# Reading a minibinder interface on PaaZ, one step at a time

The target is the bifunctional protein PaaZ from Planctomycetia, shown here as a sequence that may be one domain of it. The binder is a 64-residue minibinder.

Target sequence: MAESLHYDDLELGDVWESRGRTITETDVVNFGTLTGDTDPLHMDVEFAQTTPFRQRIAHGLLGLSLAAGLASECPRVKTDAFSQISEWSFLKPIYFGDTVRVITEVVDKRDSGRRRGQVTWRRRLVNQRNETVQEGLFDTVVSMSPIALMNRRRAA

Starting binder sequence: SKDYGGFTLDIEVTPNPDGTYTEKLNITFKDAVPYDEPLILPFEYRDPDGNLKKAALILRFRRH

Predicted starting complex, target first:
């Protein structure tokens, strides 16, 4: 039985690291087709060679999309809603063949009523060389456990 | 298209000393969106050379 964390299970400074995900040409081509972002930096081998990168790079937004997906498994959390991405910085390129993973830390918690709380997560997308290629904050709404709800009723 | 309760998107662009740029993205939803649906946010922006670019953010969270 998989066990998901509730708001009351999270503590400031808790940290998780996802599994790696290798970014392929297929990933980038599919992302470009789906989103309509067909900039030659991502799609044209000959053009990319003329840039400072000297090769095609993944879309920055593909990196952010992967960070969100990877982080949703690590940790598993009873998340009700998503409200904000803040200060998401695109720091270094992601090359085809790079392997990325996301490091997630709880940096803030705020009660948001009787049954939920808001959590701010710091997320860093890191490559196989342990370089941070993207980073920023996600805000989510997370459910409280039944036990925590009972304790809050007694304390009120 | 489907209404997600409205959102704002802001991209800050800072030039670096080496001629490259650092971009920061901020997205705020007026109302929090359900976690279990794929979210596609198409938008447009101008690059530092003034060219209009199209992009989309795709968020798909894994359910448990």
């Amino acid at each position: 039985m998989a066990e998901s964390l509730h708001y009351d299970d999270l503590e400031l400074g808790d940290v998780w690291e996802s599994r790696g995900r290798t970014i392929t040409e297929t990933d980038v081509v599919n992302f470009g087709t789906l989103t309509g972002d067909t900039d030659p930096l991502h799609m044209d081998v000959e053009f990319a060679q003329t840039t400072p990168f000297r090769q095609r790079i993944a879309h920055g937004l593909l990196g952010l999309s992967l960070a969100a997906g990877l982080a949703s498994e690590c940790p598993r959390v009873k998340t009700d809603a998503f409200s904000q991405i803040s200060e998401w910085s695109f720091l270094k390129p992601i090359y085809f063949g790079d392997t990325v993973r996301v490091i997630t830390e709880v940096v803030d918690k705020r009660d948001s009523g009787r049954r939920r709380g808001q959590v701010t997560w710091r997320r860093r997308l890191v490559n196989q060389r342990n370089e941070t290629v993207q980073e920023g904050l996600f805000d989510t709404v997370v459910s409280m456990s039944p036990i925590a709800l009972m304790n809050r009723r007694r304390a009120a | 298209s489907k209404d997600y309760g409205g959102f704002t998107l802001d991209i800050e662009v800072t030039p670096n000393p080496d001629g490259t740029y650092t971009e920061k993205l901020n997205i705020t939803f007026k109302d929090a969106v359900p976690y279990d649906e794929p979210l596609i946010l198409p938008f447009e922006y101008r690059d530092p050379d003034g060219n209009l670019k199209k992009a989309a953010l795709i968020l798909r969270f894994r359910r448990h």

Every structure and every outcome below comes from computation; nothing has been measured at the bench.

The site on the target has three parts. Helices offer a greasy patch of Phe31, Leu34, Leu61 and Leu64, edged by Thr35, Ser65 and Ala68. An exposed strand region runs from Asp80 to Phe90, with Phe82 and Ile85 among its greasy side chains. Acidic residues sit around these surfaces: Asp37, Asp39, Glu73 and Glu87.

The starting binder lays its second strand, residues 23 to 29, along the target's strand region through backbone hydrogen bonds. Its fourth strand, residues 53 to 59, covers the helices. The loop at 32 to 35 and the tail at 61 to 64 complete the contact.

Each step changes the best design so far. Mutations that come out ahead are carried forward; otherwise the next step returns to the unchanged best design.

## Tyr35Pro and Ile40Leu

What happens when a loop tyrosine of the binder becomes proline, while Ile40 in strand 3 becomes leucine?

The design comes out ahead in the prediction, and both mutations are carried forward. Tyr35 touched target Thr79, Ala81 and Phe82 and shared backbone hydrogen bonds with Asp80; Pro35 touches only Asp80. Residue 40 has no steady target contact before or after. Elsewhere, binder Leu57 gains Leu61 and Ser65, while Leu59 trades Phe82 for Ile85. Position 35 itself loses contacts, so they do not explain the gain; proline's stiffness may help the loop hold its shape.

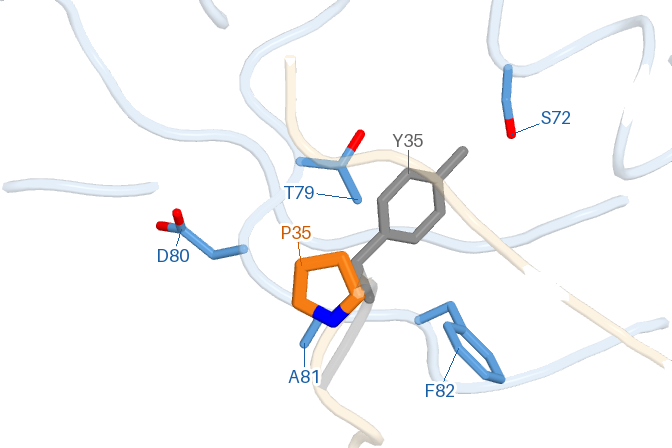
Tyr35Pro, with the old side chain in gray, the new one in orange and target residues including Thr79, Asp80, Ala81 and Phe82 in blue. Here and below, any dashes link polar atoms that lie close in one sampled model; the discussion ignores those that don't recur across predictions.

## Glu23Ala, Asn26Asp and Thr28Lys

Strand 2 now takes three mutations: one removes a negative charge, one adds a negative charge and one adds a positive charge. Does the strand tolerate them?

It does: the modelled interface improves, and all three stay. Residue 23 keeps its backbone pairing with target Phe90, and Ala23 now also rests against that ring. Asp26 still hydrogen-bonds through its side chain to the backbone of Glu87, as Asn26 did. Lys28 settles on Gln84, where Thr28 had only a marginal contact. A likely contribution is the loss of a charged group beside greasy Phe90, though the three changes cannot be separated.

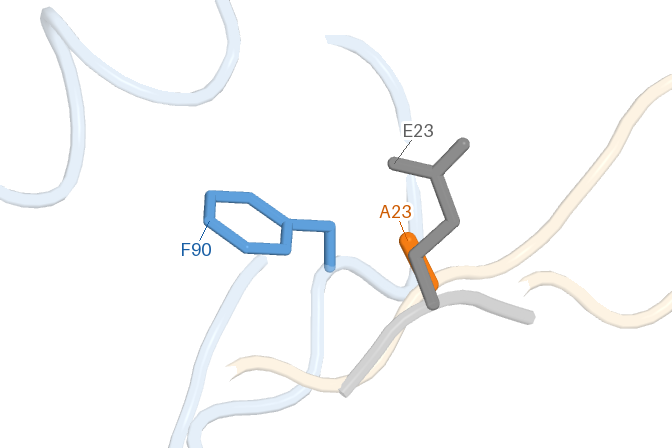
Glu23Ala beside target Phe90.

## Lys24Tyr, Asp26Gly and Leu59Met

Can strand 2 exchange two charged residues for tyrosine and glycine while Leu59, in strand 4, becomes methionine?

The variant falls far behind in the prediction, so the best design so far is unchanged. In that design, Lys24 lies against target Glu87, Asp26 hydrogen-bonds to the backbone of Glu87, and Leu59 touches Phe82 and Ile85. The model finds no trustworthy placement for the variant, so its new contacts cannot be read. One plausible cost is that glycine has no side chain with which to replace the hydrogen bond of Asp26.

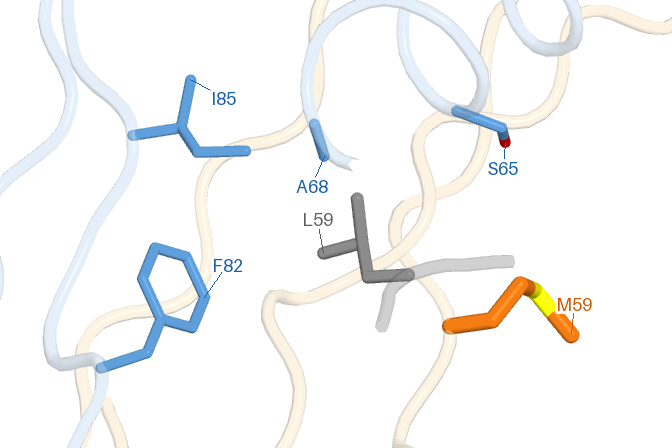
Leu59Met, with the variant laid onto the earlier design's pose, near target Ser65, Ala68, Phe82 and Ile85.

## Lys24Glu, Ala32Met and Val33Met

What if Lys24 reverses its charge, and two small loop residues both become methionine?

The modelled interface deteriorates sharply, and none of the three is kept. Before the change, Lys24 sits against target Glu87, Ala32 touches Ser83, and Val33 pairs backbone to backbone with Phe82. The variant again lacks a reliable pose. Glu24 would probably face Glu87 with like charge, but the methionines may share the blame.

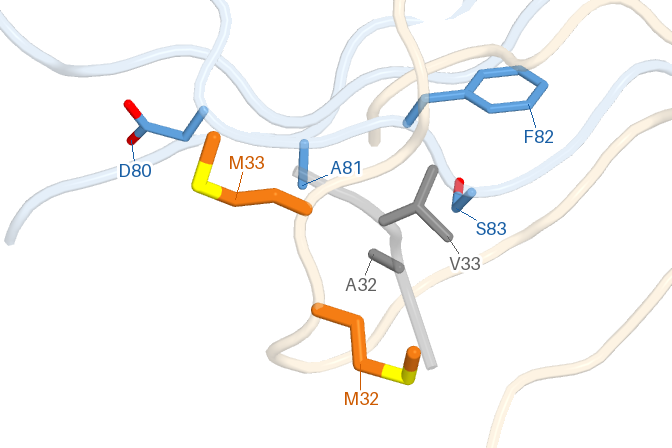
Ala32Met and Val33Met, with the variant laid onto the earlier design's pose, near target Asp80, Ala81, Phe82 and Ser83.

## Ala32Asp and Ile58Lys

Next, one charge goes into the loop and another into the middle of strand 4. How does the design take to Asp32 and Lys58?

Badly: it comes out far behind, and the best design so far stands. Ala32 had touched target Ser83. Ile58 had been set among Phe31, Leu34 and Thr35, with a hydrogen bond from its backbone to Ser65. No dependable pose emerges for the variant. The simplest inference is that a charged lysine is poorly suited to that greasy pocket, although Asp32 is not ruled out as a cause.

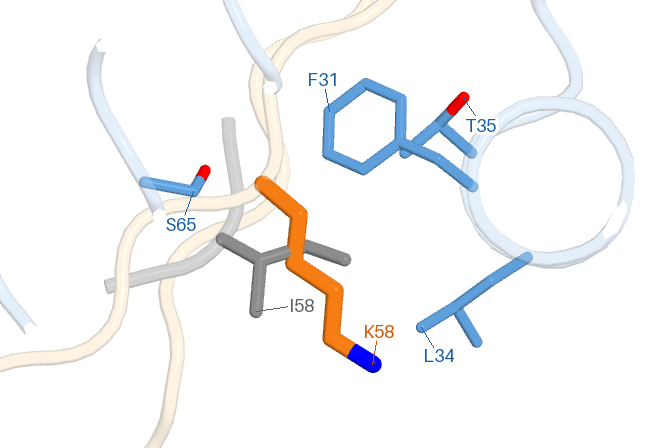
Ile58Lys, with the variant laid onto the earlier design's pose, near target Phe31, Leu34, Thr35 and Ser65.

## Asp26Gln, Lys28Met, Ala32Val and Arg62Leu

Four positions change together, and three of them lose a charge. Is the interface better for being more neutral?

The prediction says no, by a large margin, and all four are dropped. Yet many contacts survive. Gln26 keeps the hydrogen bond to the backbone of target Glu87 and adds one to Gln84, and Met28 still lies on Gln84. Val32 shifts from Ser83 to Ala81. Leu62 touches Ser72 and Glu73 but loses the backbone hydrogen bond that Arg62 made to Ser72. Leucine also has no positive charge to offer acidic Glu73, which may be part of the cost.

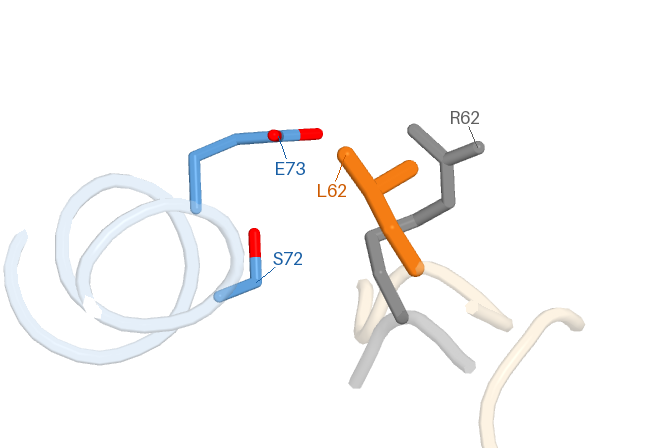
Arg62Leu near target Ser72 and Glu73.

## Ala32Pro, Glu44Ser, Ala55Lys and Arg60Pro

Two prolines enter loops, a serine replaces Glu44 in strand 3, and a lysine replaces Ala55 in strand 4. What do they do together?

The design comes out far ahead, and all four become part of the best design so far. Lys55 forms a salt bridge with target Asp37 and also touches Leu61; Ala55 had only grazed both. Pro32 keeps the contact with Ser83, and Pro60 rests on Ser65, where Arg60 had only loose contacts nearby. Residue 44 touches nothing steadily in either form. The new pairing of opposite charges at Asp37 is the clearest visible gain, but the step does not isolate it.

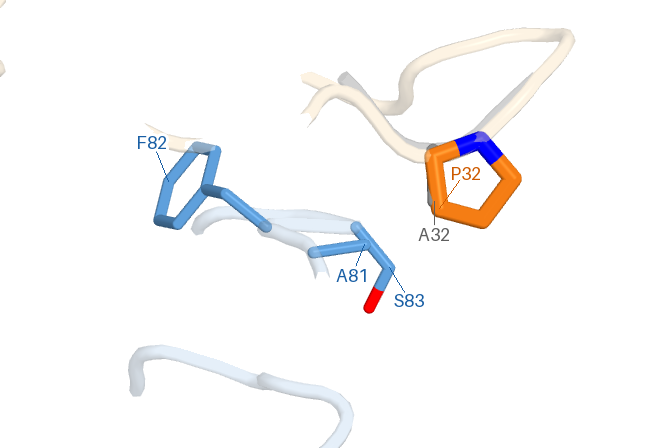
Ala32Pro near target Ala81, Phe82 and Ser83.

## Leu25Val and Leu57Phe

One greasy residue shrinks and another grows. Does the interface accept Val25 in strand 2 and Phe57 in strand 4?

The modelled interface deteriorates sharply, and both mutations are set aside. Val25 retains everything listed for Leu25: backbone pairing with target Glu87 and Trp88, and contact with Phe90. Leu57 touched Leu61 and Leu64, whereas Phe57 keeps only Leu61. Binder Arg62 also loses its salt bridge with Glu73. The bulkier ring may fit less well between the leucines, but the pair of mutations leaves this open.

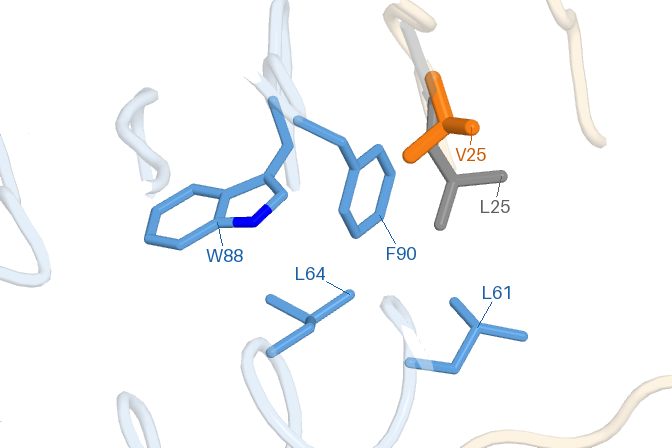
Leu25Val, with target Leu61, Leu64, Trp88 and Phe90 drawn.

## Leu57Phe, Ile58Val and Leu59Met

Three neighbors in strand 4 change while staying greasy. Is greasiness enough?

Not here: the variant lands far behind, and the earlier strand is retained. Phe57 keeps target Leu64, loses Leu61, and picks up Ser65 and Ile85. Val58 holds Phe31 and Leu34 and its backbone hydrogen bond to Ser65, but no longer reaches Thr35. Met59 stays on Phe82. Valine is smaller than isoleucine, so it probably fills the pocket less fully; how much each change costs is unknown.

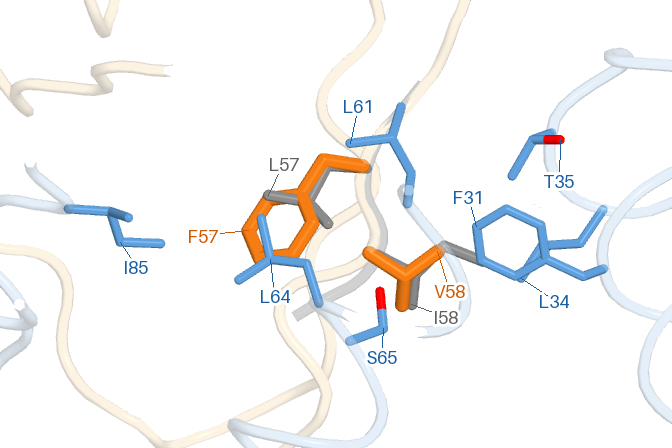
Ile58Val and Leu57Phe near target residues including Phe31, Leu34, Thr35, Leu61 and Leu64.

## Pro32Asp and Val33Glu

What becomes of the loop when two adjacent uncharged residues turn acidic?

It comes out far behind in the prediction, and Pro32 and Val33 remain. Pro32 had touched target Ser83, and Val33 had paired through its backbone with Phe82. Both contacts vanish, leaving Asp32 and Glu33 with only faint contact at Asp80 and Ala81. Negative charges placed near acidic Asp80 are probably unwelcome.

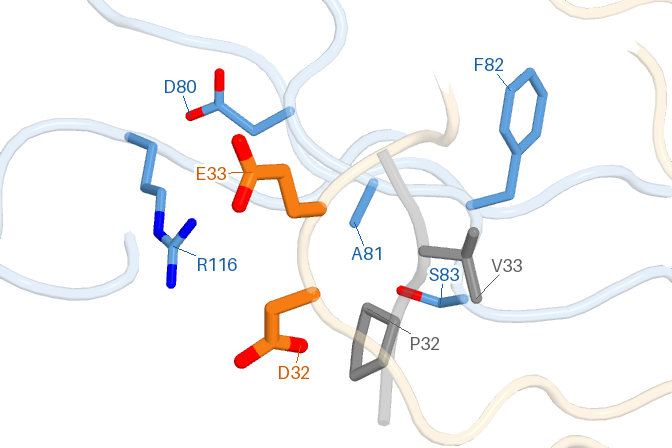
Pro32Asp and Val33Glu, with target residues including Asp80, Ala81, Phe82 and Ser83.

## Pro32Tyr and Phe61Val

Here an aromatic ring is added at one loop position and removed at another. Does the exchange balance?

It does not; the modelled interface is much worse, and neither mutation is adopted. Tyr32 gains backbone pairing and side-chain contact with target Phe82, but Val33 loses its own pairing with the same residue. Phe61 had also rested on Phe82, and Val61 makes no steady contact. Valine is probably too small to cover that ring from position 61.

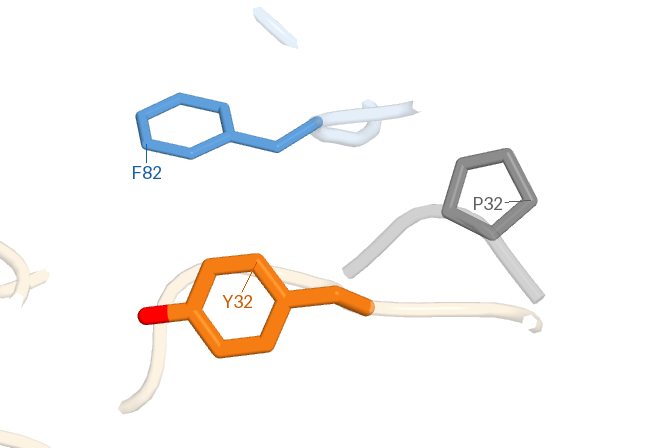
Pro32Tyr, with the old binder laid onto the new pose, beside target Phe82.

## Val33Tyr and His64Tyr

Would two tyrosines, one in the loop and one at the binder's last residue, give the design more grip?

The prediction places the variant far behind, and the best design so far is kept. On paper the contacts look healthy. Tyr33 preserves the backbone pairing with target Phe82. His64 had touched only Arg76, while Tyr64 touches Ser72, Glu73 and Arg76 and hydrogen-bonds to the backbone of Ser72. Binder Pro35 does lose Thr79, but the contacts do not account for so large a drop.

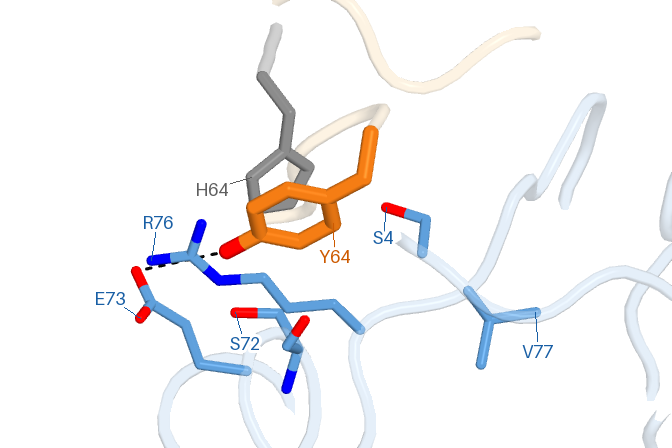
His64Tyr, with the old binder laid onto the new pose, near target residues including Ser72, Glu73 and Arg76.

## Lys24Leu, Leu25Asp and Ala56Gly

Strand 2 swaps the order of charged and greasy residues, and strand 4 loses a methyl group at position 56. Can the binder still sit down?

The design drops far behind, and these mutations go no further. Lys24 had lain against target Glu87, Leu25 against Phe90 with backbone pairing to Glu87 and Trp88, and Ala56 against Thr35. The variant has no pose firm enough to interpret. Asp25 would put a negative charge where a greasy side chain met Phe90, a probable but unisolated penalty.

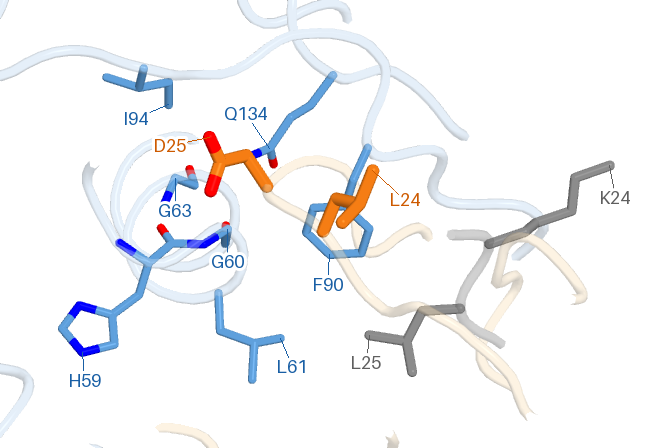
Leu25Asp and Lys24Leu, with the variant laid onto the earlier design's pose, near target residues including Leu61 and Phe90.

## Phe29Val and Pro32Asp

Phe29 ends the contacting stretch of strand 2. What if it is trimmed to valine while Pro32 becomes aspartate?

The modelled interface deteriorates greatly, so both original residues stay. Val29 still touches target Phe82, adds Ser83, and keeps the backbone pairing with Ser83. Asp32 touches Ala81 and hydrogen-bonds to Ser83. Nothing obvious is missing from these contacts, so they leave the result unexplained.

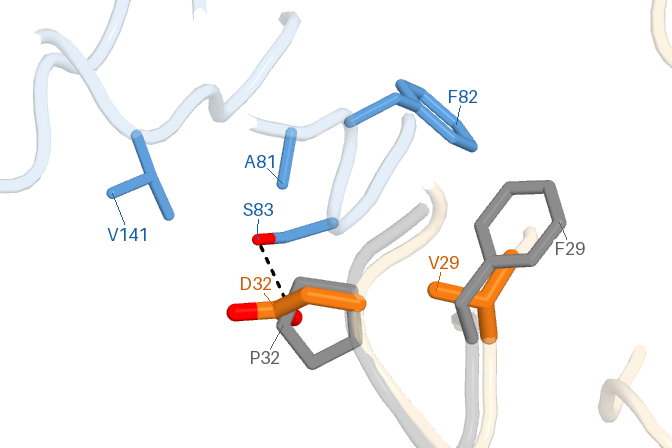
Pro32Asp and Phe29Val, with target residues including Ala81, Phe82 and Ser83.

## Asp26Ser and Leu57Phe

Can a shorter polar residue serve at 26 while phenylalanine occupies 57?

The answer is again far behind, and the best design so far does not change. Ser26 keeps the hydrogen bond to the backbone of target Glu87 but loses contact with Ser86. Phe57 holds both Leu61 and Leu64 and adds Ile85. Meanwhile, binder Ala23 lets go of Phe90, and Ile27 of Ile85. A larger ring at 57 may disturb its surroundings even when its own contacts look good.

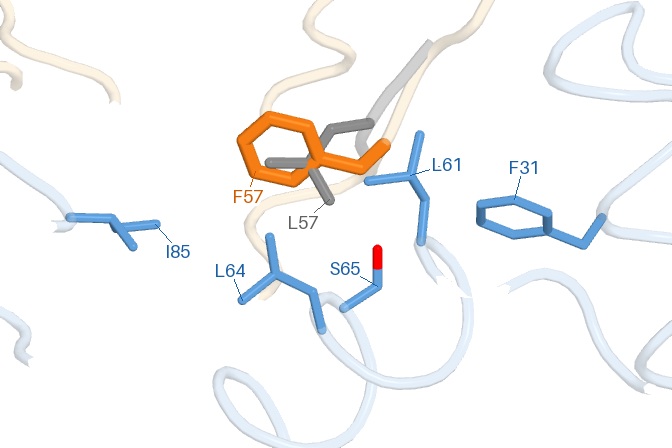
Leu57Phe near target residues including Leu61, Leu64, Ser65 and Ile85.

## Leu25Ile, Lys28Leu and Ile58Leu

Leucine and isoleucine have the same atoms in a different arrangement. Does it matter which one sits at 25 and at 58, with Lys28 also turned to leucine?

The variant comes out behind, plainly though not drastically, and is not carried forward. Ile25 keeps the contacts of Leu25, and Leu28 still lies on target Gln84. Leu58 keeps its backbone hydrogen bond to Ser65 but loses Phe31, Leu34 and Thr35. The different branching of leucine probably suits that pocket less well.

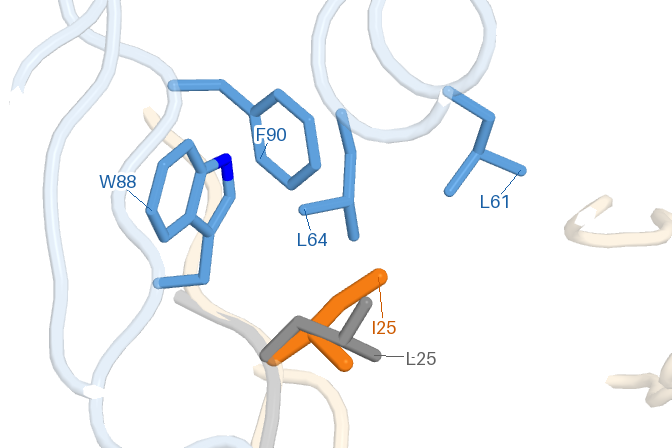
Leu25Ile near target Leu61, Leu64, Trp88 and Phe90.

## Asn16His and Phe61Leu

Finally, strand 1 receives a histidine at 16, and Phe61 in the tail becomes leucine. Is the aromatic ring at 61 needed?

Apparently not: the design comes out ahead, and both mutations are carried forward. Leu61 still rests on target Phe82, as Phe61 did, while residue 16 makes no steady contact in either form. Binder Thr22 gains Leu91, Pro60 gains Ala68, and the backbone of His64 gains a hydrogen bond to Lys78. Leucine is probably still large and greasy enough for Phe82, but the cause of the wider gains is unclear.

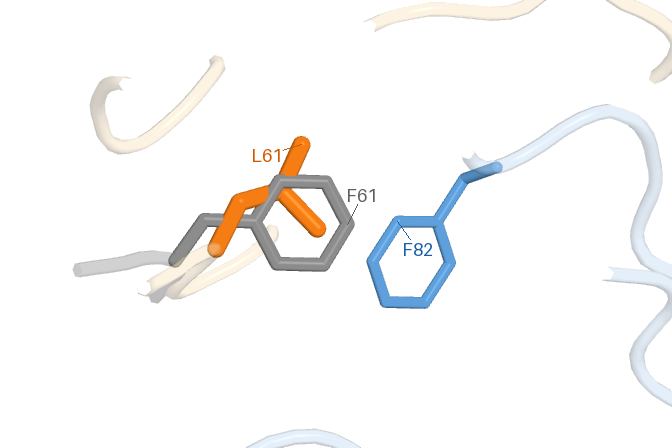
Phe61Leu beside target Phe82.

## The final design

This last variant is the overall best, and the prediction places it far ahead of the starting design.

Final binder sequence: SKDYGGFTLDIEVTPHPDGTYTAKLDIKFKDPVPPDEPLLLPFSYRDPDGNLKKKALILPLRRH

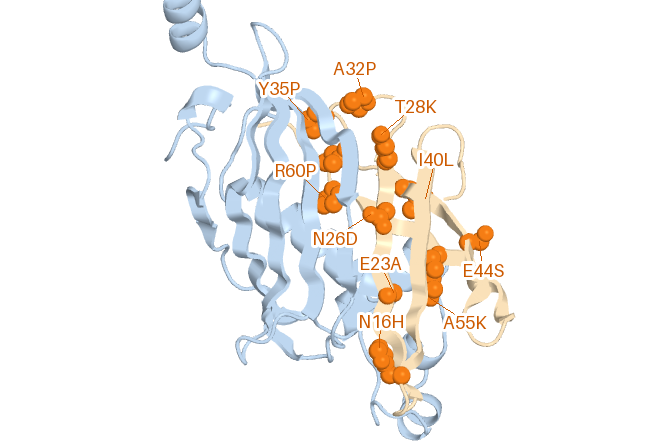
The whole final complex, with the target in pale blue, the binder in pale orange and the side chains that differ from the start as orange spheres.

## What this target wants from a binder

No mutation was tried alone, so these lessons are what the predictions favor, not proven rules.

Along the target's strand region, they favor a binder strand that keeps its backbone pairing with Ser83, Ile85, Glu87, Trp88 and Phe90. Small Ala23 and greasy Leu25 suit Phe90. Lys24 suits acidic Glu87; tyrosine, glutamate and leucine there all appear in losing variants. Asp26 is the best choice seen, although glutamine and serine can also reach the backbone of Glu87.

Over the helices, the predictions favor Leu57 and Ile58. Phenylalanine at 57 fell far behind each time, always with other mutations. At 58, lysine, valine and leucine also lost in company. Lysines at 55 and 53 meet Asp37 and Asp39 with opposite charge, though position 53 was never varied.

In the loop, Pro32 and Val33 belong to the best design. Aspartate at 32 lost every time, and so did every replacement at 33. At 61, a side chain that reaches Phe82 is favored: leucine does so, valine does not. Arg62 can pair with Glu73.

The things to avoid are acidic groups near Asp80 or Glu87, charge in the pocket of Phe31 and Leu34, and the assumption that more contacts mean a better design. Tyr64 added contacts in a variant that still fell far behind.